Designing a minibinder against a YbaK domain

A phenylalanine at the start of a short helix marks this site on the YbaK/aminoacyl-tRNA synthetase-associated domain-containing protein from Candidatus Bathyarchaeota archaeon. Around it lie hydrophobic strand residues and lysine-bearing loops. All structures and outcomes here were computed, and none reflects a measured affinity.

Target: MNGLDKVEKFIKDYNVEGEFLRLDRYTKSSNDASKAVGIPKNHIVKTIIVIGSDNKPYAILLPGDKKINYDKLKKILKVRDVKLASFEVVKNTTGLEPGEVSPFTEEIKGLTCILDSSVTGKDIIVVGGGSHYTLIRTKTSEIIRTLKPIIAEISK

Starting binder: QEELEELQDWMEQVAEQLMEYLEKGEKEDDEDVKELKEKLEKFLKKGHHSEEEIEEFQEFIEDFFI

The predicted pose of the binder on its target:
């Protein structure tokens, strides 16, 4: 099952309110997404997979114009250390490749998810749609409702 | 110091895997893909990086998880 199929199934299964944005160009980053749909980078919410010193993957959701604060993140996760997941870890965890990851998949829902508190101040957001050619315009409330993430300040 | 070396080795592994992924892609002529490949190559060629350089590279890679 490819990334788009996983996302479409999740949206159907959980009745996610959102709109697919189909692109005629390859999108692999939040900067590309912002340019492609004409939406400010801080309304793009990226999904980053990290791995803790406990050897567990976590899904970190934060605005496209922010970076992970690893010192804060490891304290929230109560681990000694946390680092960006390798491409292999991302693929093994999600069945997807970098740039394809979407929060609206069973694989992401099955992880401990952290949502950066800055996202809660946004109503309409854009996230990955499961392929390099798709995004989803949705609401922050849909992310919270479906993923039930820990909400914390983990960006800088 | 051992922690910094481990992070550097890990980030080199990430860079190598991402480079391999991009080389399999069909969008070789995309300017953004070309720029990404150039940055990955530079990171891999240098061999030793300061803590700041490793952190900057990690932040650069974060943008490719949408």
């Amino acid at each position: 099952m490819n990334g788009l199929d996983k996302v479409e199934k999740f949206i159907k299964d959980y009745n996610v309110e959102g709109e697919f944005l189909r692109l005629d160009r390859y999108t692999k980053s939040s900067n590309d997404a912002s340019k492609a749909v004409g939406i400010p980078k801080n309304h793009i919410v990226k999904t980053i997979i990290v791995i803790g010193s406990d050897n567990k993957p976590y899904a970190i959701l934060l605005p496209g114009d922010k970076k992970i604060n690893y010192d804060k993140l490891k304290k929230i996760l109560k681990v000694r250390d946390v680092k960006l997941a390798s491409f292999e870890v991302v693929k093994n965890t999600t069945g997807l490749e970098p740039g394809e990851v979407s929060p609206f998949t069973e694989e992401i829902k099955g992880l401990t998810c952290i949502l950066d508190s800055s996202v809660t101040g946004k109503d309409i957001i854009v996230v990955g749609g499961g392929s390099h050619y798709t995004l989803i315009r949705t609401k922050t409330s849909e992310i919270i409702r479906t993923l039930k993430p820990i909400i914390a300040e983990i960006s800088k | 110091q051992e922690e910094l070396e481990e992070l550097q080795d890990w980030m080199e592994q990430v860079a190598e895997q991402l480079m391999e992924y991009l080389e399999k892609g069909e969008k070789e002529d995309d300017e953004d893909v070309k720029e990404l490949k150039e940055k990955l190559e530079k990171f891999l060629k240098k061999g030793h990086h300061s803590e700041e350089e490793i952190e900057e590279f990690q932040e650069f890679i974060e943008d490719f998880f949408i």

That phenylalanine is the target's F87. The 66-residue binder began with its first helix against target residues 83 to 88, and its third helix and tail near the target's I48, K67, Y70 and P98. Each variant was made from the running best, and every change is to the binder.

1. Y to R at position 21 left the ranking about the same. In the first helix, tyrosine had hydrogen-bonded to the target's Y26 and H132 and packed on F87 and E97. Arginine kept the F87 contact and formed a salt bridge with E97, perhaps an even trade.

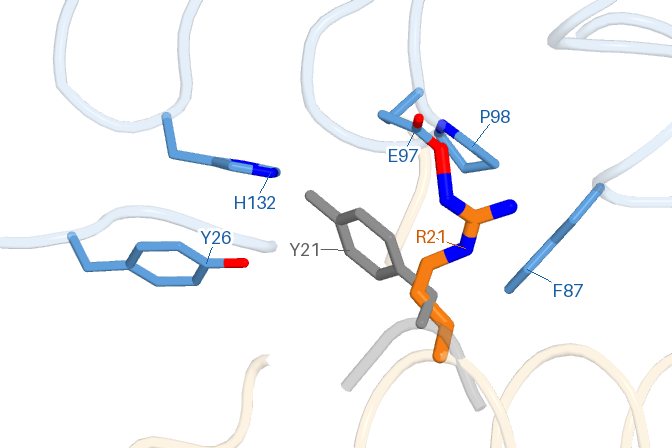
Y to R at position 21 near target Y26, F87, E97 and H132, with the old side chain gray, the new one orange and target residues blue. In every panel, a dashed line is a polar contact in that particular model; only those that persist from model to model count as bonds in the text.

2. L to I at position 7, Q to I at 17, E to R at 59 and F to E at 65 were together predicted to bind far worse. No reliable pose emerged. Binder Q17 had hydrogen-bonded to the backbone of target F87 and E88, which an isoleucine side chain cannot do. Binder F65 had rested on target I48, L84 and P98, an unpromising place for a charge.

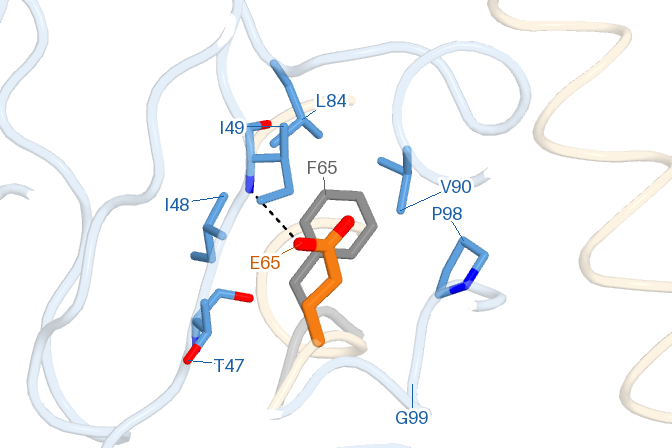
F to E at position 65, with target I48, L84 and P98.

3. E to D at position 59 made little difference to the score. The shorter acid, in the third helix, still packed on the target's K67 and paired with K156.

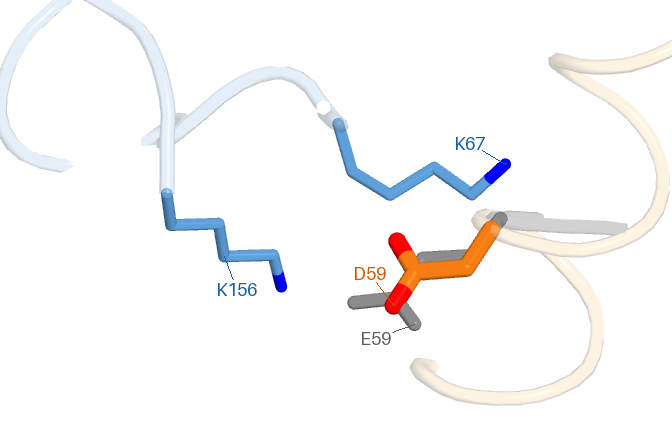
E to D at position 59, with target K67 and K156.

4. Q to A at position 17, E to L at 59, E to M at 62 and I to E at 66 underperformed badly in silico. The complex could not be modelled with confidence. The changes removed polar partners for the target's F87 backbone, K156 and Y70, and put a charge where the tail had met S29 and G99. Any of these might have mattered.

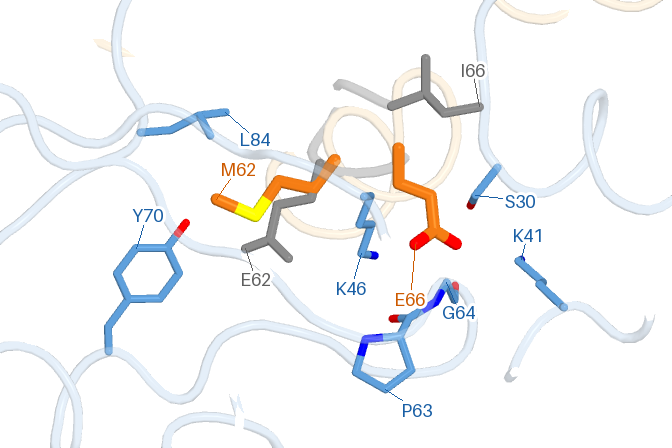
I to E at position 66 and E to M at 62, overlaid on the earlier pose, with target S30, K46, Y70 and L84.

5. E to L at position 62 ranked lower. Glutamate had reached from the third helix to hydrogen-bond with the target's Y70 and the backbone of I68, while packing on I48. Leucine gave no dependable pose, suggesting that hydrophobic packing cannot replace those bonds.

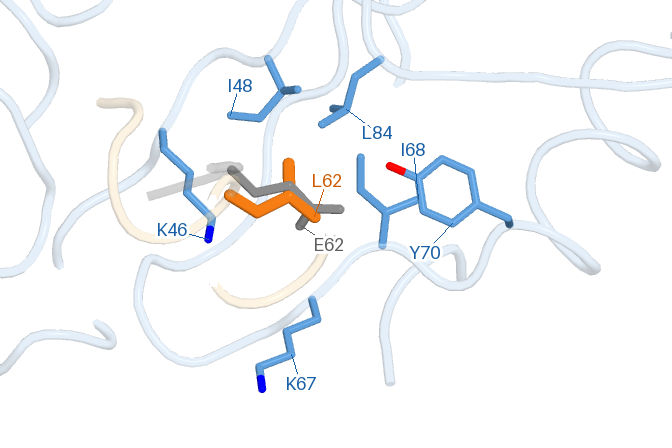
E to L at position 62, with target I48, I68 and Y70.

6. K to R at position 27 scored about level with the running best. This loop lysine had leaned on the target's Y26, whereas arginine found no steady partner, so the contact seemed dispensable.

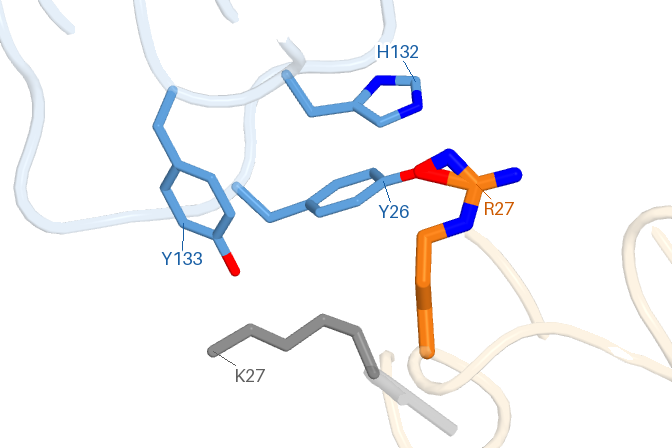
K to R at position 27, with target Y26, H132 and Y133.

7. With W to R at position 10, Q to M at 17 and E to D at 62, predicted affinity decreased sharply. The binder's placement became uncertain. Its tryptophan had covered target K83, A85 and S86 and hydrogen-bonded to the L84 backbone. Losing that broad ring may have hurt, but so might weakening the hydrogen bonding at binder positions 17 and 62.

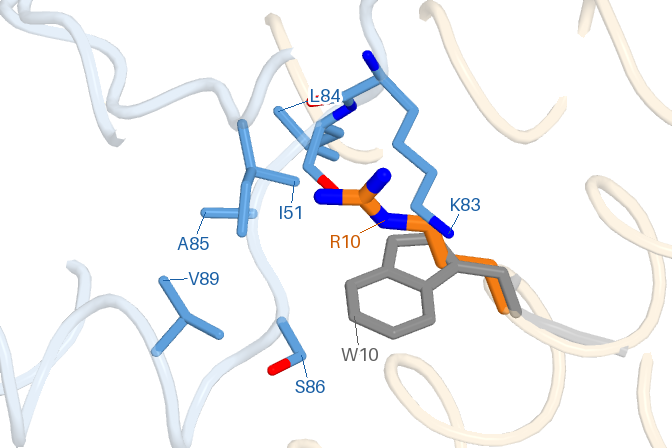
W to R at position 10, overlaid on the earlier pose, with target K83, L84, A85 and S86.

8. E to F at position 59 ranked about the same. The ring packed on the target's K67 but gave up the salt bridge to K156, which therefore appeared optional. The starting design remained the running best.

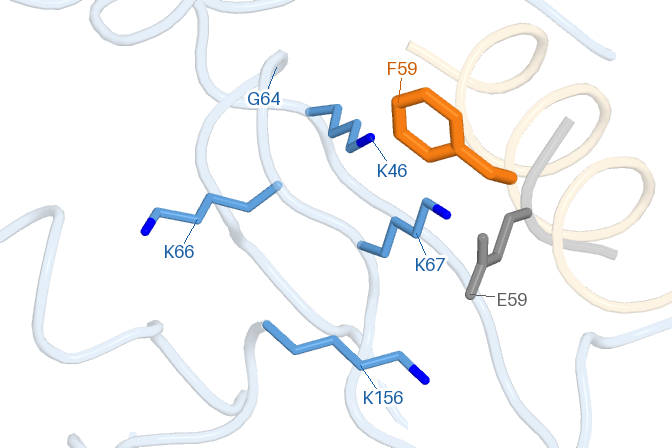
E to F at position 59, with target K67 and K156.

9. Q to N at position 17, E to R at 59 and F to V at 64 were inferior by the score. No pose was convincing. Asparagine may have been too short for the target's F87 and E88 backbone, arginine may have been repelled by K67 and K156, and valine offered S29 less surface than phenylalanine had.

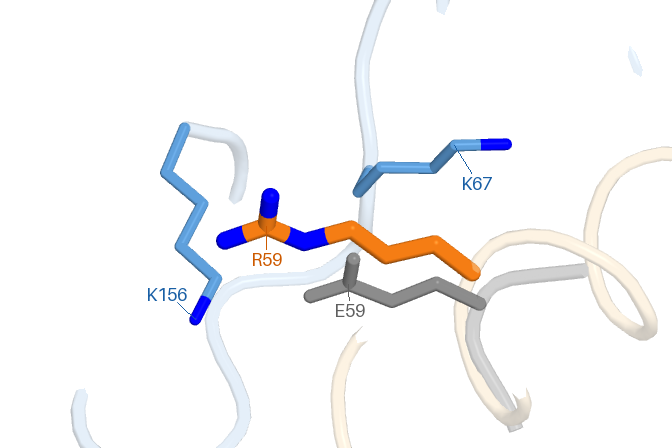
E to R at position 59, with target K67 and K156.

10. Q to I at position 58, E to M at 62, F to M at 64 and I to Y at 66 ranked far lower. These residues had met the target around Y70, I68, S29 and G99. Methionine lacks glutamate's hydrogen-bonding head, and tyrosine might crowd the tail, but without a trustworthy pose both remain guesses.

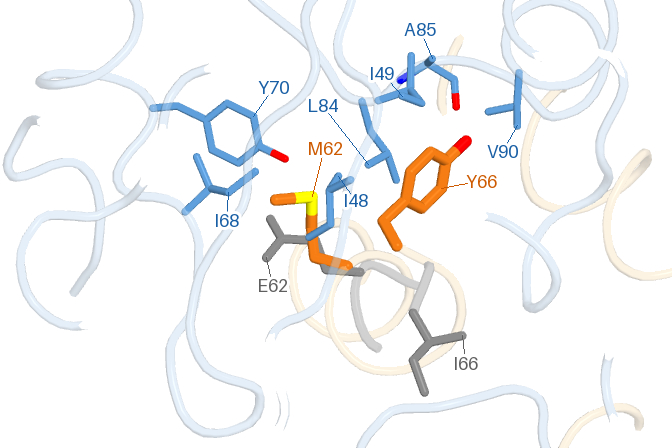
I to Y at position 66 and E to M at 62, overlaid on the earlier pose, with target I48, I68, Y70 and L84.

11. W to Q at position 10, D to E at 30, V to T at 33 and F to D at 65 were predicted to bind worse. The model was unsure of the docking. The second-helix changes near target K28 were modest, so the likelier cause was losing the aromatic rings that had covered A85, S86, I48 and P98.

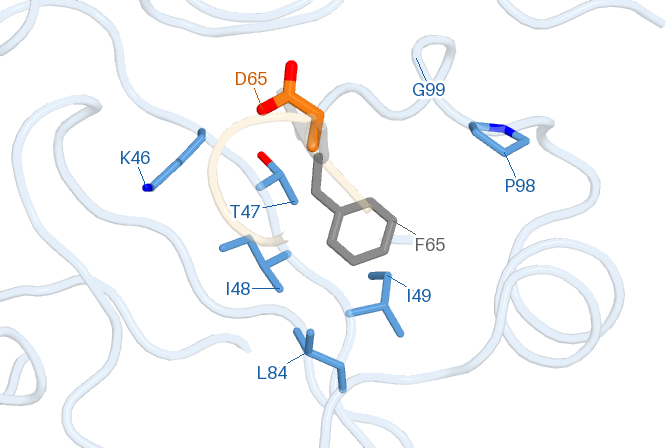
F to D at position 65, with target I48, L84 and P98.

12. Q to E at position 17 outperformed the running best by a wide margin in silico and replaced it. Glutamate kept the hydrogen bonds to the backbone of target F87 and E88 and added packing on S86. Backbone amides at the start of a helix favor a negative charge, which probably outweighed repulsion from E88. In this model the binder's tail also hydrogen-bonded to the backbone of target S30, T47 and P98.

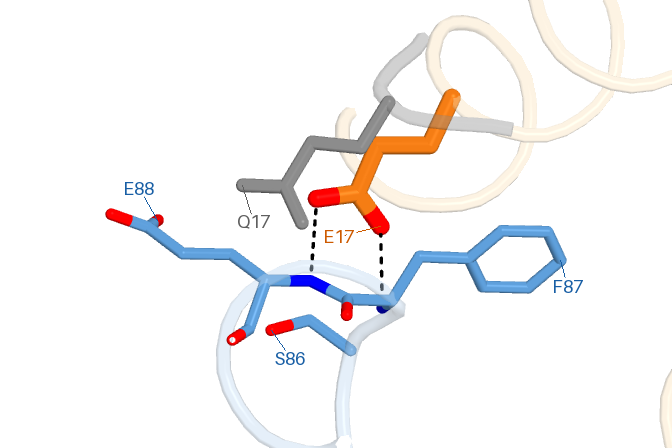
Q to E at position 17, with target S86, F87 and E88.

13. K to R at position 27, E to I at 55 and F to L at 65 underperformed in silico. Binder F65 had packed on target I48, I49, V90 and P98, whereas leucine only grazed that area, suggesting it was too small. Isoleucine also forfeited a salt bridge to target K156, and arginine merely brushed R25.

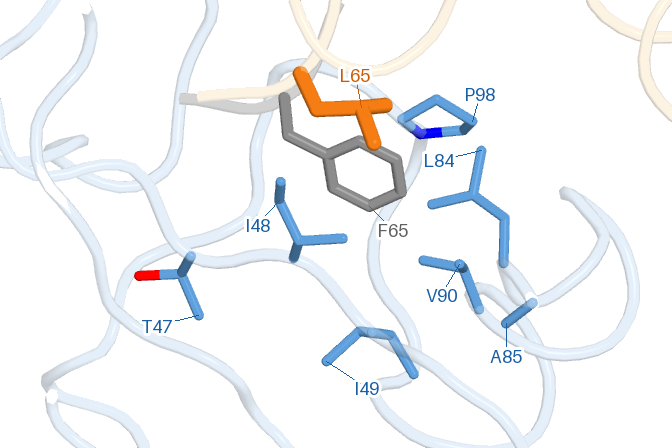
F to L at position 65, with target I48, I49, V90 and P98.

14. Q to K at position 13, D to E at 30 and I to V at 66 increased predicted affinity, and all were carried forward. Glutamine had hardly reached the target's S86 and E88; lysine packed on the former and formed a salt bridge with the latter, a plausible source of the gain. Valine kept isoleucine's backbone bonds to target T47 and P98 with less packing, while binder position 30 made no steady contact.

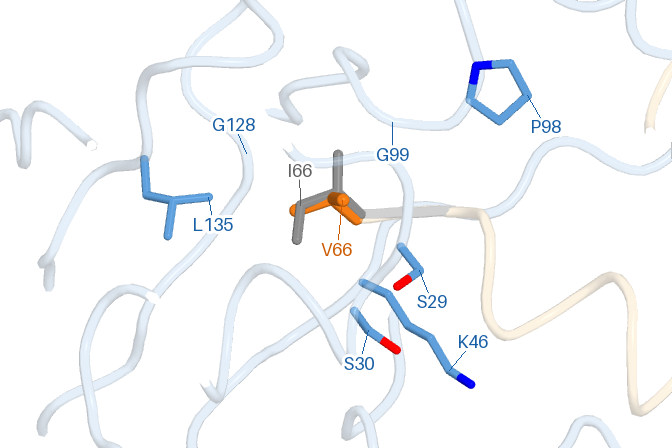
I to V at position 66, with target S29, P98, G99 and G128.

15. E to M at position 2, L to A at 18, E to D at 59 and E to Q at 62 were superior by the score, giving a new running best. Position 2 had lacked a steady partner, but methionine packed on target D81 and K83 and bonded to D81 through its backbone. Removing an acid near D81 may have helped, though no variant isolated it. Alanine still touched target F87, aspartate still paired with K156, and glutamine preserved the bonds to I68 and Y70.

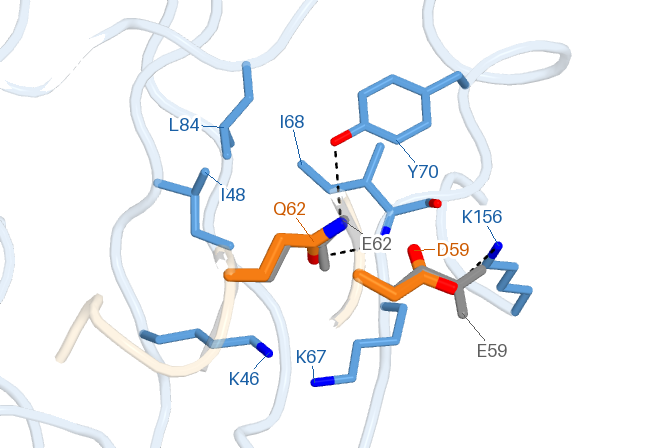
E to Q at position 62 and E to D at 59, with target K67, I68, Y70 and K156.

16. E to K at position 26, V to D at 33, Q to I at 58 and F to Y at 65 were far inferior by the score. Hydrogen bonds from binder position 26 to target Y133, and from 58 to the L84 backbone, disappeared. A new salt bridge from binder D33 to target K28 apparently did not compensate. Tyrosine retained phenylalanine's contacts, though its hydroxyl may have suited the hydrophobic patch poorly.

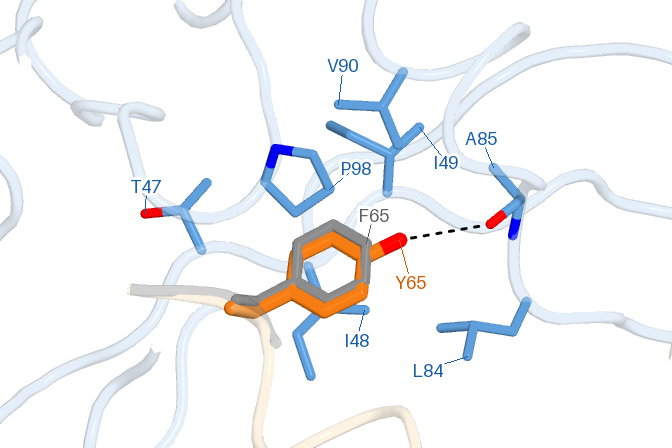
F to Y at position 65, with target I48, L84, V90 and P98.

17. Q to K at position 1, L to R at 22 and Q to N at 58 greatly decreased predicted affinity. Binder positions 1 and 22 lost their backbone bonds to target D81 and K28. The shorter asparagine scarcely reached target Y70 and L84, and binder E17 lost its bond to the E88 backbone, suggesting a general loosening.

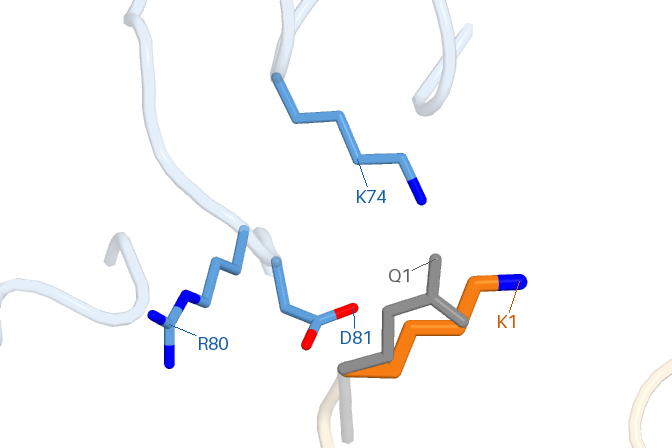
Q to K at position 1, with target K74, R80 and D81.

18. E to D at position 17, L to Y at 22, F to M at 64 and F to V at 65 ranked much lower. Aspartate held the target's F87 backbone but no longer that of E88. Methionine lost the contacts with F87 and G99, and valine left I48, V90 and P98 for F87. Tyrosine packed on target K28, but that apparently could not offset these losses.

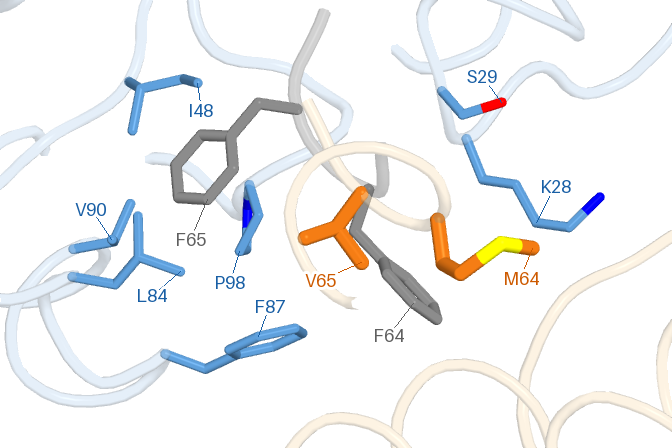
F to V at position 65 and F to M at 64, with target I48, F87, V90 and P98.

19. Q to Y at position 1, K to N at 13, E to G at 26 and F to W at 64 were predicted to bind much worse. Tyrosine kept the backbone bond to target D81, but the salt bridge to E88 and the hydrogen bond to Y133 vanished. Tryptophan lay on target K28 and S29 instead of F87 and G99, perhaps too bulky for phenylalanine's place.

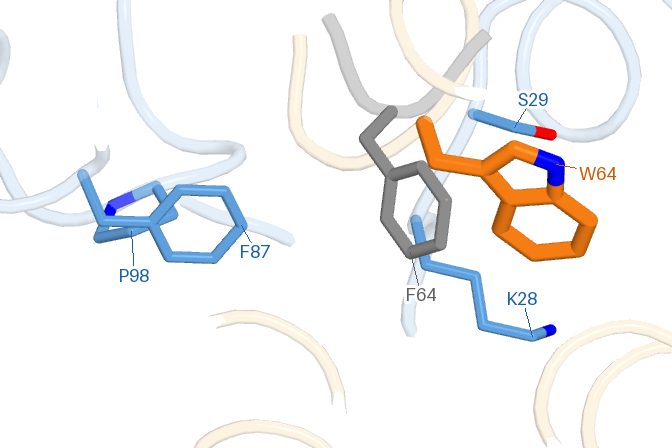
F to W at position 64, with target K28, S29, F87 and P98.

Variant 15, carrying the changes from variants 12 and 14, was the best overall. It ranked far above the start and had a confidently predicted interface.

Final binder: QMELEELQDWMEKVAEEAMEYLEKGEKEDEEDVKELKEKLEKFLKKGHHSEEEIEEFQDFIQDFFV

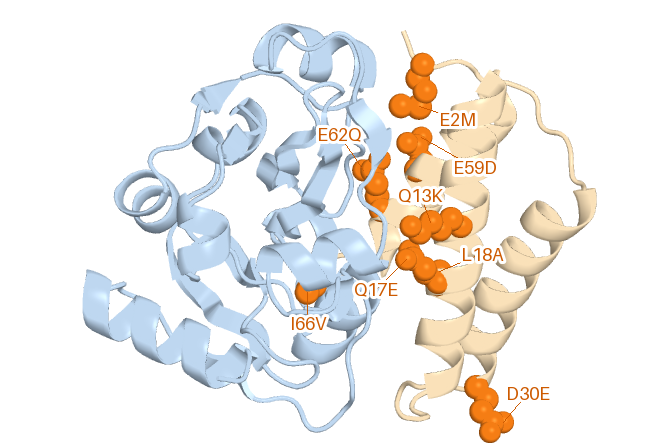
The final complex, with the target pale blue, the binder pale orange and side chains that differ from the start as orange spheres.

The predictions most clearly favor glutamate at binder position 17, against the backbone of target F87 and E88. They also favor a long, polar side chain at 62, glutamate or glutamine, to reach target Y70 and the I68 backbone. Position 59 tolerated both an acid and an aromatic ring.

Less certainly, because these positions changed only in combination, the predictions favor tryptophan at binder position 10 over target A85 and S86, lysine at 13 beside E88, methionine at 2 against D81 and K83, and glutamine at 58 by Y70 and L84. At the tail they favor phenylalanine at 64 against target F87, phenylalanine at 65 on I48, V90 and P98, and valine or isoleucine at 66. They argue against shortened or nonpolar side chains at binder positions 17 and 62, and against charged or smaller replacements for the rings at 10 and 65.